# Design review: an antibody Fv against the DNA ligase 3 BRCT domain

The starting design is an antibody Fv that sits on the BRCT domain of human DNA ligase 3, using loops from both chains. All structures and binding outcomes here are computed predictions, not assay results.

Target sequence: VLLDIFTGVRLYLPPSTPDFSRLRRYFVAFDGDLVQEFDMTSATHVLGSRDKNPAAQQVSPEWIWACIRKRRLVAPC

Starting design: VH: QVQLVQSGAEVKKPGSSVKVSCKASGYTFTGYSISWVRQAPGQGLEYLGIISPFTDYANYNEKFKGRVTITADKSTSTAYMELSSLRSEDTAVYYCARLVVTYSRRSDRKAVWGQGTMVTVSS VL: DVVMTQSPLSLPVTLGQPASISCRSSQSLLGEYGDNLLYWFQQRPGQSPRRLIYEASNRDSGVPDRFSGSGSGTDFTLKISRVEAEDVGVYYCMQLRQLPRTFGQGTKLEIK

In silico complex, binder last:
Amino acid sequence: VLLDIFTGVRLYLPPSTPDFSRLRRYFVAFDGDLVQEFDMTSATHVLGSRDKNPAAQQVSPEWIWACIRKRRLVAPC
Amino acid sequence: QVQLVQSGAEVKKPGSSVKVSCKASGYTFTGYSISWVRQAPGQGLEYLGIISPFTDYANYNEKFKGRVTITADKSTSTAYMELSSLRSEDTAVYYCARLVVTYSRRSDRKAVWGQGTMVTVSS
Amino acid sequence: DVVMTQSPLSLPVTLGQPASISCRSSQSLLGEYGDNLLYWFQQRPGQSPRRLIYEASNRDSGVPDRFSGSGSGTDFTLKISRVEAEDVGVYYCMQLRQLPRTFGQGTKLEIK
């Protein structure tokens, strides 16, 4: 069992994102939950546009890697 | 341990409203949407709508023409479904359900249904 | 709306024999992550529905291995390899690909 860095993070990660397969694999491995576009209203974080869920925290692929490198959630970049 | 517990049976007259509660326990309430589904006697399942407790976003089946209102109270971890302008055709068992569509490392992705609330509409 | 069509609607089966239920959707149920967002539920008489199969082919924990799901896109099947008395009830398919979420009409499985 890997570190639980992303516990409580429910992320919409668009399939069009560069490096999608690796991002998905690592994010889930560190205890993140992915939601799909039609269930975006339950997301806490979105990668890309948050037009459909303005309350969500907007994040980037770089944020995911930064959290993993630091072994904890870091401020969104 | 994940549970959805609904309020008790109701008998209503035509033209009135009913509000059914659905108390969630055993999981982070704001992390998952709650759906409402009904089943008239001898009939199939019919979707009413969904609420996301995190954002308070609700989406409704247009069939009910604005008669249904779905809400959530984060402080009590309780979802509500209110159906107004009741008709005899609204006699049904009403269910809340957590129908999770999440890709997760955790094994707690199971669907959970409430026990159902019988609502009877009669003169 | 995505229309879900089940067949048959009534399914009398002899104990120990196989059963097969078809579910067709009016639109593809393939999700963005490559999973088919099709779910099978069992409702025994007098009970709340219970999920049997998630994402077209995965059994929930505690579901006997005589139940299996298959299919992709718009055509899906639930199979019971050897029907037991406890399998009596109504079986529903449901799509979670888009809102509103929709169910098939149900298939009533009975022992003849």

Numbering runs sequentially along each chain. Heavy-chain CDR-H3 pairs backbones with target Leu34 and brings arginines to target Asp31, while CDR-H1 reaches target Arg10 and CDR-H2 covers target Thr41. Light-chain CDR-L1 lies against target Pro15, Phe20 and Gln36. Each step is built on, and compared with, the best design so far, called the reference.

## 1. Heavy-chain 103

According to the prediction, the variant with glutamate in place of heavy-chain Tyr103 binds about as well as the reference. Glutamate keeps the backbone pairing and the packing against target Arg24, Val28 and Leu34, and the hydrogen bond to Arg24 becomes a salt bridge. A ring seems dispensable here, though tyrosine stays.

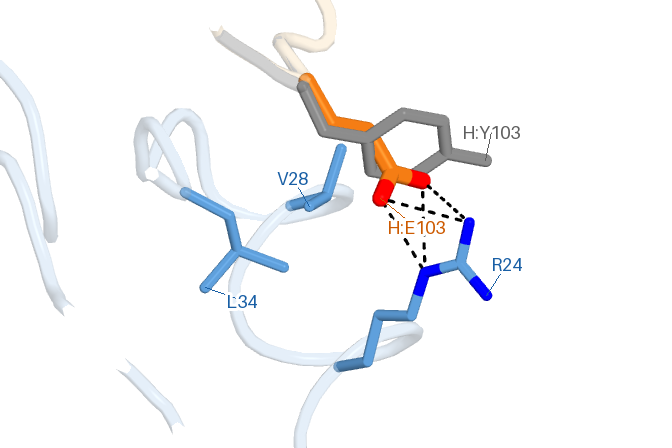
Glutamate (orange) in place of heavy-chain Tyr103 (gray), with target Arg24, Val28 and Leu34 (blue). Only one of the repeated predictions is pictured each time, with dashes for its possible hydrogen bonds; the description keeps to bonds found in a majority of the models.

## 2. Heavy-chain 55, light-chain 96

With leucine in place of heavy-chain Thr55 and tryptophan in place of light-chain Leu96, the target is expected to be bound less well. Leucine lacks the hydroxyl that bonded to the target's Thr41 backbone, and tryptophan adds bulk where Leu96 only grazed target Phe38. The variant cannot be placed reliably, so the cause remains open.

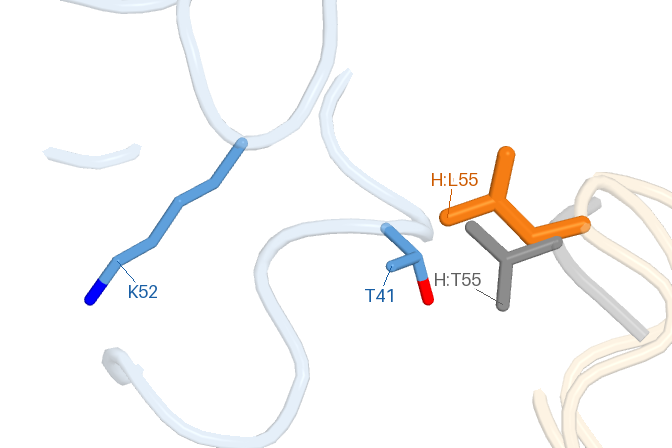
Leucine in place of heavy-chain Thr55 near target Thr41 and Lys52, with the old binder overlaid on the new pose.

## 3. Heavy-chain 101, light-chain 32

The predicted outcome for leucine in place of heavy-chain Val101 and phenylalanine in place of light-chain Glu32 is a loss. Leucine leaves target Phe38 for Gln36 and Asp39. Phenylalanine packs broadly but gives up glutamate's hydrogen bonds to target Tyr12 and the Glu37 backbone. Either trade could be responsible.

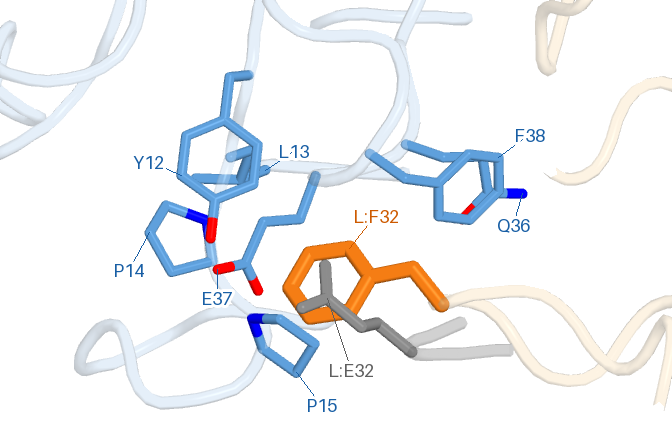
Phenylalanine in place of light-chain Glu32, with target Tyr12, Pro15, Gln36 and Glu37.

## 4. Heavy-chain 31 and 52, light-chain 98

The computed effect of glutamines in place of heavy-chain Gly31 and Ser52, with isoleucine in place of light-chain Gln98, is slightly negative. Heavy-chain Gln31 adds a bond to target Gly8, and heavy-chain Gln52 bonds to the target backbone at Ser42 instead of Thr41. Light-chain 98 remains peripheral. No clear cause emerges from these contacts.

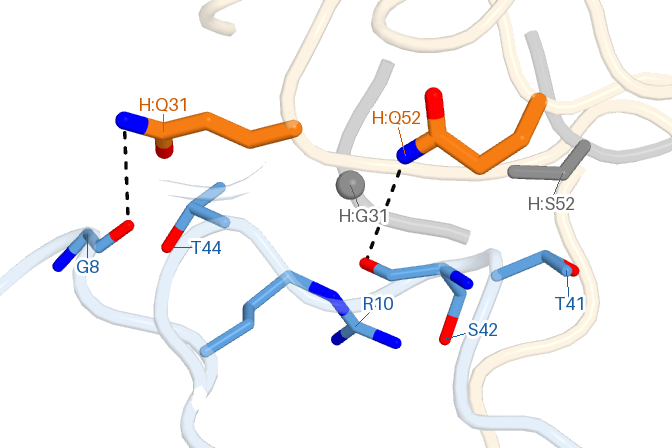
Glutamines in place of heavy-chain Gly31 and Ser52, with target Gly8, Arg10, Thr41 and Ser42.

## 5. Heavy-chain 52 and 101, light-chain 97

The variant with methionine in place of heavy-chain Ser52, arginine in place of heavy-chain Val101 and leucine in place of light-chain Arg97 is predicted to bind far worse. Its pose is too uncertain to read. Losing serine's bond to target Thr41, or putting a long charged side chain where valine met target Phe38, may contribute.

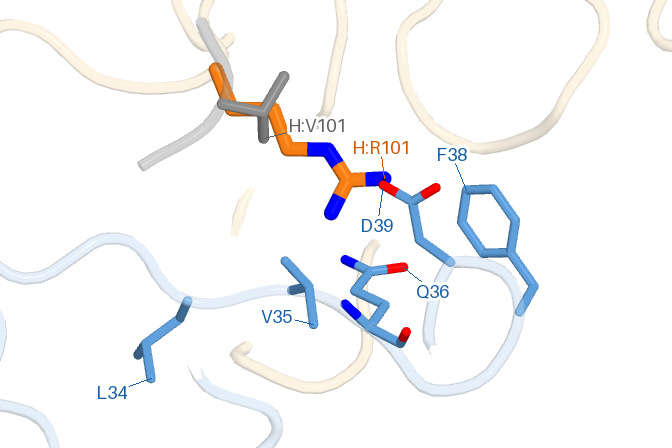
Arginine in place of heavy-chain Val101 near target Gln36, Phe38 and Asp39, with the old binder overlaid on the new pose.

## 6. Heavy-chain 31, 55 and 57

With serines in place of heavy-chain Gly31 and Thr55 and isoleucine in place of heavy-chain Tyr57, the target is predicted to be bound far better. Each position keeps its contact with target Arg10 or Thr41, while heavy-chain Phe54 gains packing against target Ala43 and Ala55. Smaller CDR-H2 side chains may let that loop settle, although the contacts hardly explain so large a gain. All three mutations enter the reference.

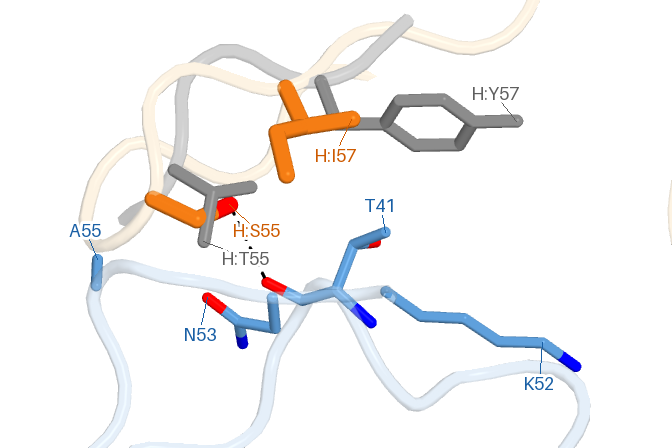
Serine and isoleucine in place of heavy-chain Thr55 and Tyr57, with target Thr41, Lys52, Asn53 and Ala55.

## 7. Heavy-chain 103, light-chain 32

The modelled outcome for histidine in place of heavy-chain Tyr103 and asparagine in place of light-chain Glu32 is probably a loss. Histidine hydrogen-bonds to target Arg24 but no longer packs against it or Val28. The shorter asparagine misses target Tyr12 and Glu37. Both side chains may lack reach.

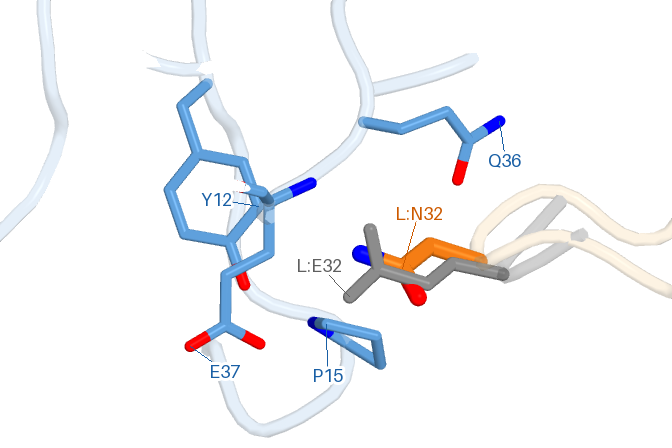
Asparagine in place of light-chain Glu32, with target Tyr12, Pro15, Gln36 and Glu37.

## 8. Light-chain 35

The predicted effect of asparagine in place of light-chain Asp35 is positive. Aspartate's hydrogen bond to target Gln36 fades to a glancing contact, and light-chain Leu99 comes to rest on target Phe38. Shedding a negative charge near the target's acidic Glu37 and Asp39 may be worth more than the bond. Asparagine is carried forward.

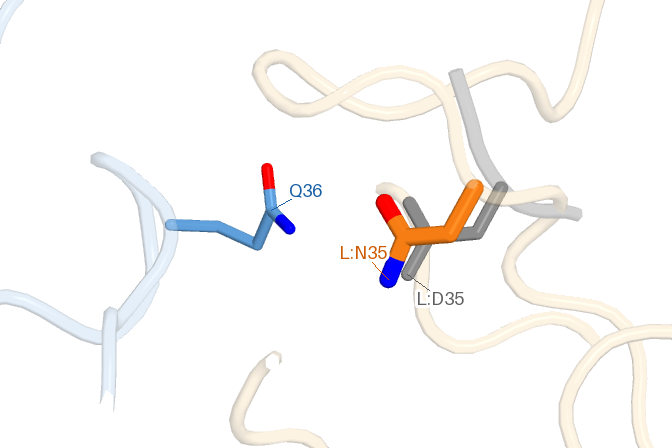
Asparagine in place of light-chain Asp35, with target Gln36.

## 9. Heavy-chain 57 and 103, light-chain 101

According to the prediction, the variant with glutamine in place of heavy-chain Ile57, tryptophan in place of heavy-chain Tyr103 and phenylalanine in place of light-chain Arg101 binds worse. Glutamine adds a bond to the target's Lys52 backbone and phenylalanine meets target Phe38, but tryptophan loses packing against target Val28 and Leu34. This step cannot separate their effects.

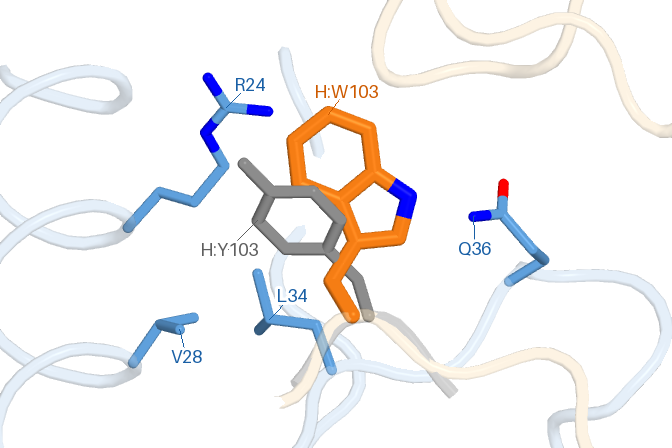
Tryptophan in place of heavy-chain Tyr103, with target Arg24, Val28, Leu34 and Gln36.

## 10. Heavy-chain 57

With tyrosine back in place of heavy-chain Ile57, the target is expected to be bound less well. Both residues lie against target Thr41, but heavy-chain Ser52 shifts its bond from that residue's backbone to its side chain and loses packing with target Ser42. The ring may unsettle the loop, which suggests that isoleucine contributed to step 6.

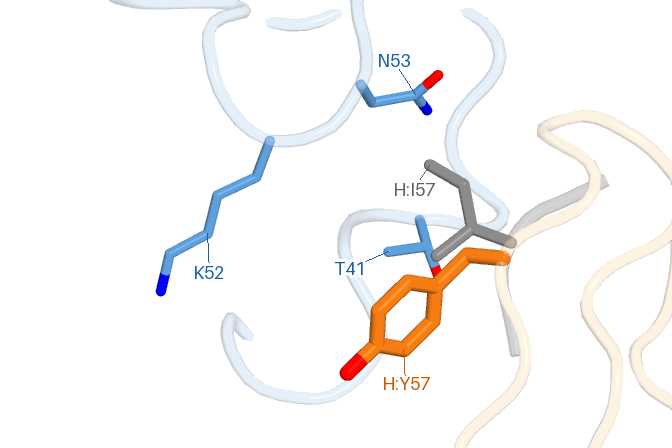
Tyrosine in place of heavy-chain Ile57, with target Thr41, Lys52 and Asn53.

## 11. Heavy-chain 103

The computed outcome for tryptophan in place of heavy-chain Tyr103, now alone, is a loss. The backbone pairing survives, but contact with target Val28 goes, and neighboring CDR-H3 contacts rearrange around target Asp33. The double ring seems a poorer fit than either tyrosine or glutamate.

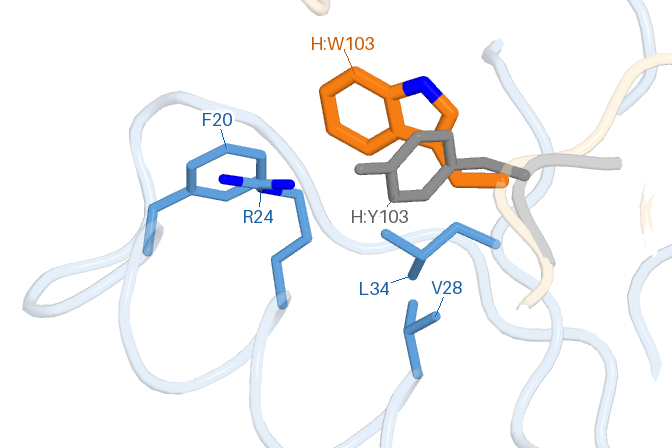
Tryptophan in place of heavy-chain Tyr103, with target Phe20, Arg24, Val28 and Leu34.

## 12. Heavy-chain 54 and 109, light-chain 33

The predicted effect of methionine in place of heavy-chain Phe54, lysine in place of heavy-chain Arg109 and glutamate in place of light-chain Tyr33 is strongly negative. Lysine preserves the salt bridge to target Asp33, while methionine loses target Ala43 and Thr44. Tyrosine bonded to the target backbone at Leu13 and Val35 and packed around Phe20 and Leu34, whereas glutamate only bonds to target Gln36. That looks the likeliest cause, but it is not isolated.

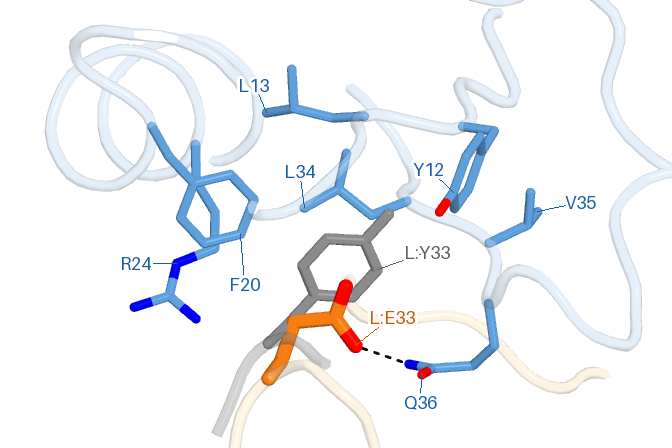
Glutamate in place of light-chain Tyr33, with target Leu13, Phe20, Leu34, Val35 and Gln36.

## 13. Heavy-chain 57 and 102

The variant with glutamate in place of heavy-chain Ile57 and arginine in place of heavy-chain Thr102 is predicted to bind better. Glutamate still rests on target Thr41. Where threonine simply packed against target Asp33, arginine adds a salt bridge, which may outweigh its closeness to the target's like-charged Arg10. Both mutations join the reference.

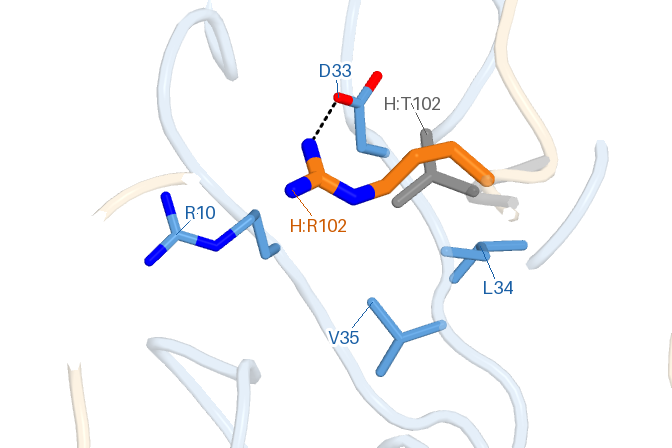
Arginine in place of heavy-chain Thr102, with target Arg10, Asp33, Leu34 and Val35.

## 14. Heavy-chain 54

With asparagine in place of heavy-chain Phe54, the target is expected to be bound about as well as by the reference. Packing against target Ala43 and Thr44 gives way to hydrogen bonds with target Arg10 and the Thr41 backbone, apparently an even exchange. Phenylalanine stays.

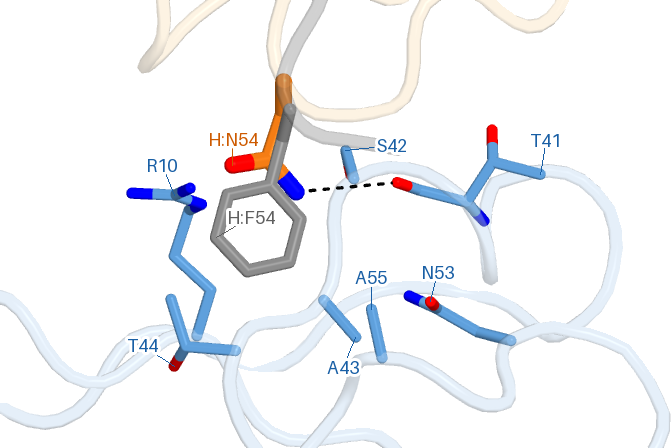
Asparagine in place of heavy-chain Phe54, with target Arg10, Thr41, Ala43 and Thr44.

## 15. Heavy-chain 102

The modelled outcome for isoleucine in place of heavy-chain Arg102 is a loss. Like the earlier threonine, isoleucine touches target Asp33 without pairing with its charge. Relieving the repulsion from target Arg10 does not appear to compensate, which supports a role for arginine in step 13.

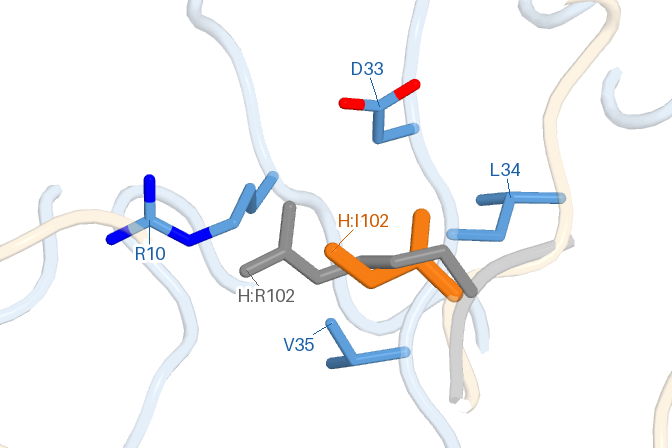
Isoleucine in place of heavy-chain Arg102, with target Arg10, Asp33, Leu34 and Val35.

## 16. Heavy-chain 106, light-chain 33

The computed effect of tyrosine in place of heavy-chain Arg106 and tryptophan in place of light-chain Tyr33 is negative. Arginine's salt bridge to target Asp31 becomes plain packing. Tryptophan, lacking a hydroxyl, loses the bonds to target Leu13 and Val35, and also leaves target Phe20. Either mutation could account for the drop.

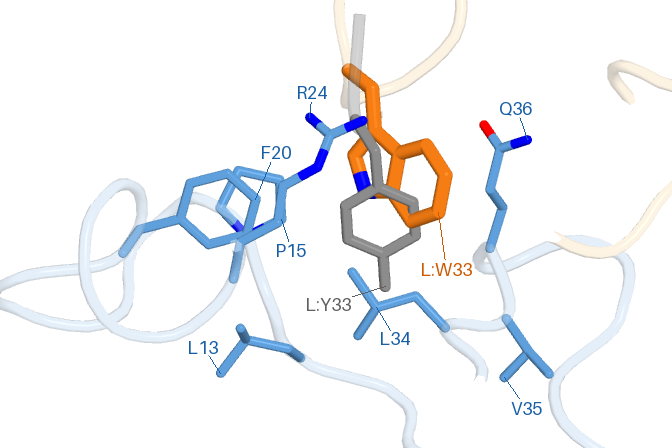
Tryptophan in place of light-chain Tyr33, with target Leu13, Phe20, Arg24, Leu34 and Val35.

## The resulting design

The best design is the reference from step 13, predicted to bind far better than the start, with a confidently modelled interface. It carries heavy-chain Ser31, Ser55, Glu57 and Arg102, and light-chain Asn35.

Final sequence: VH: QVQLVQSGAEVKKPGSSVKVSCKASGYTFTSYSISWVRQAPGQGLEYLGIISPFSDEANYNEKFKGRVTITADKSTSTAYMELSSLRSEDTAVYYCARLVVRYSRRSDRKAVWGQGTMVTVSS VL: DVVMTQSPLSLPVTLGQPASISCRSSQSLLGEYGNNLLYWFQQRPGQSPRRLIYEASNRDSGVPDRFSGSGSGTDFTLKISRVEAEDVGVYYCMQLRQLPRTFGQGTKLEIK

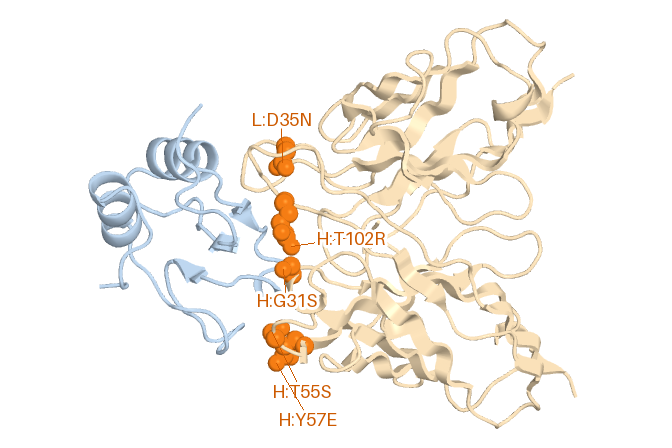
The final complex, with the target pale blue, the binder pale orange and side chains that differ from the start as orange spheres.

## What this target wants

The predictions favor a basic CDR-H3 facing target Asp31 and Asp33, with arginines at heavy-chain 102, 105, 106 and 109, although only 102 is tested alone. Heavy-chain 103 pairs backbones with target Leu34 and seems to need a side chain that also reaches target Val28, as tyrosine and glutamate do. Around target Thr41, the preferred CDR-H2 has serines at heavy-chain 52 and 55 and isoleucine or glutamate at 57, while 54 accepts phenylalanine or asparagine.

They also favor light-chain Tyr33, which combines ring packing with bonds to the target backbone, light-chain Glu32 reaching target Tyr12, and neutral asparagine at light-chain 35.

Added bulk is generally disfavored, most clearly tryptophan at heavy-chain 103 and tyrosine at heavy-chain 57. Enlarging heavy-chain Val101 beside target Phe38, or replacing light-chain Glu32 or Tyr33, also looks unfavorable, though that evidence comes only from combined mutations.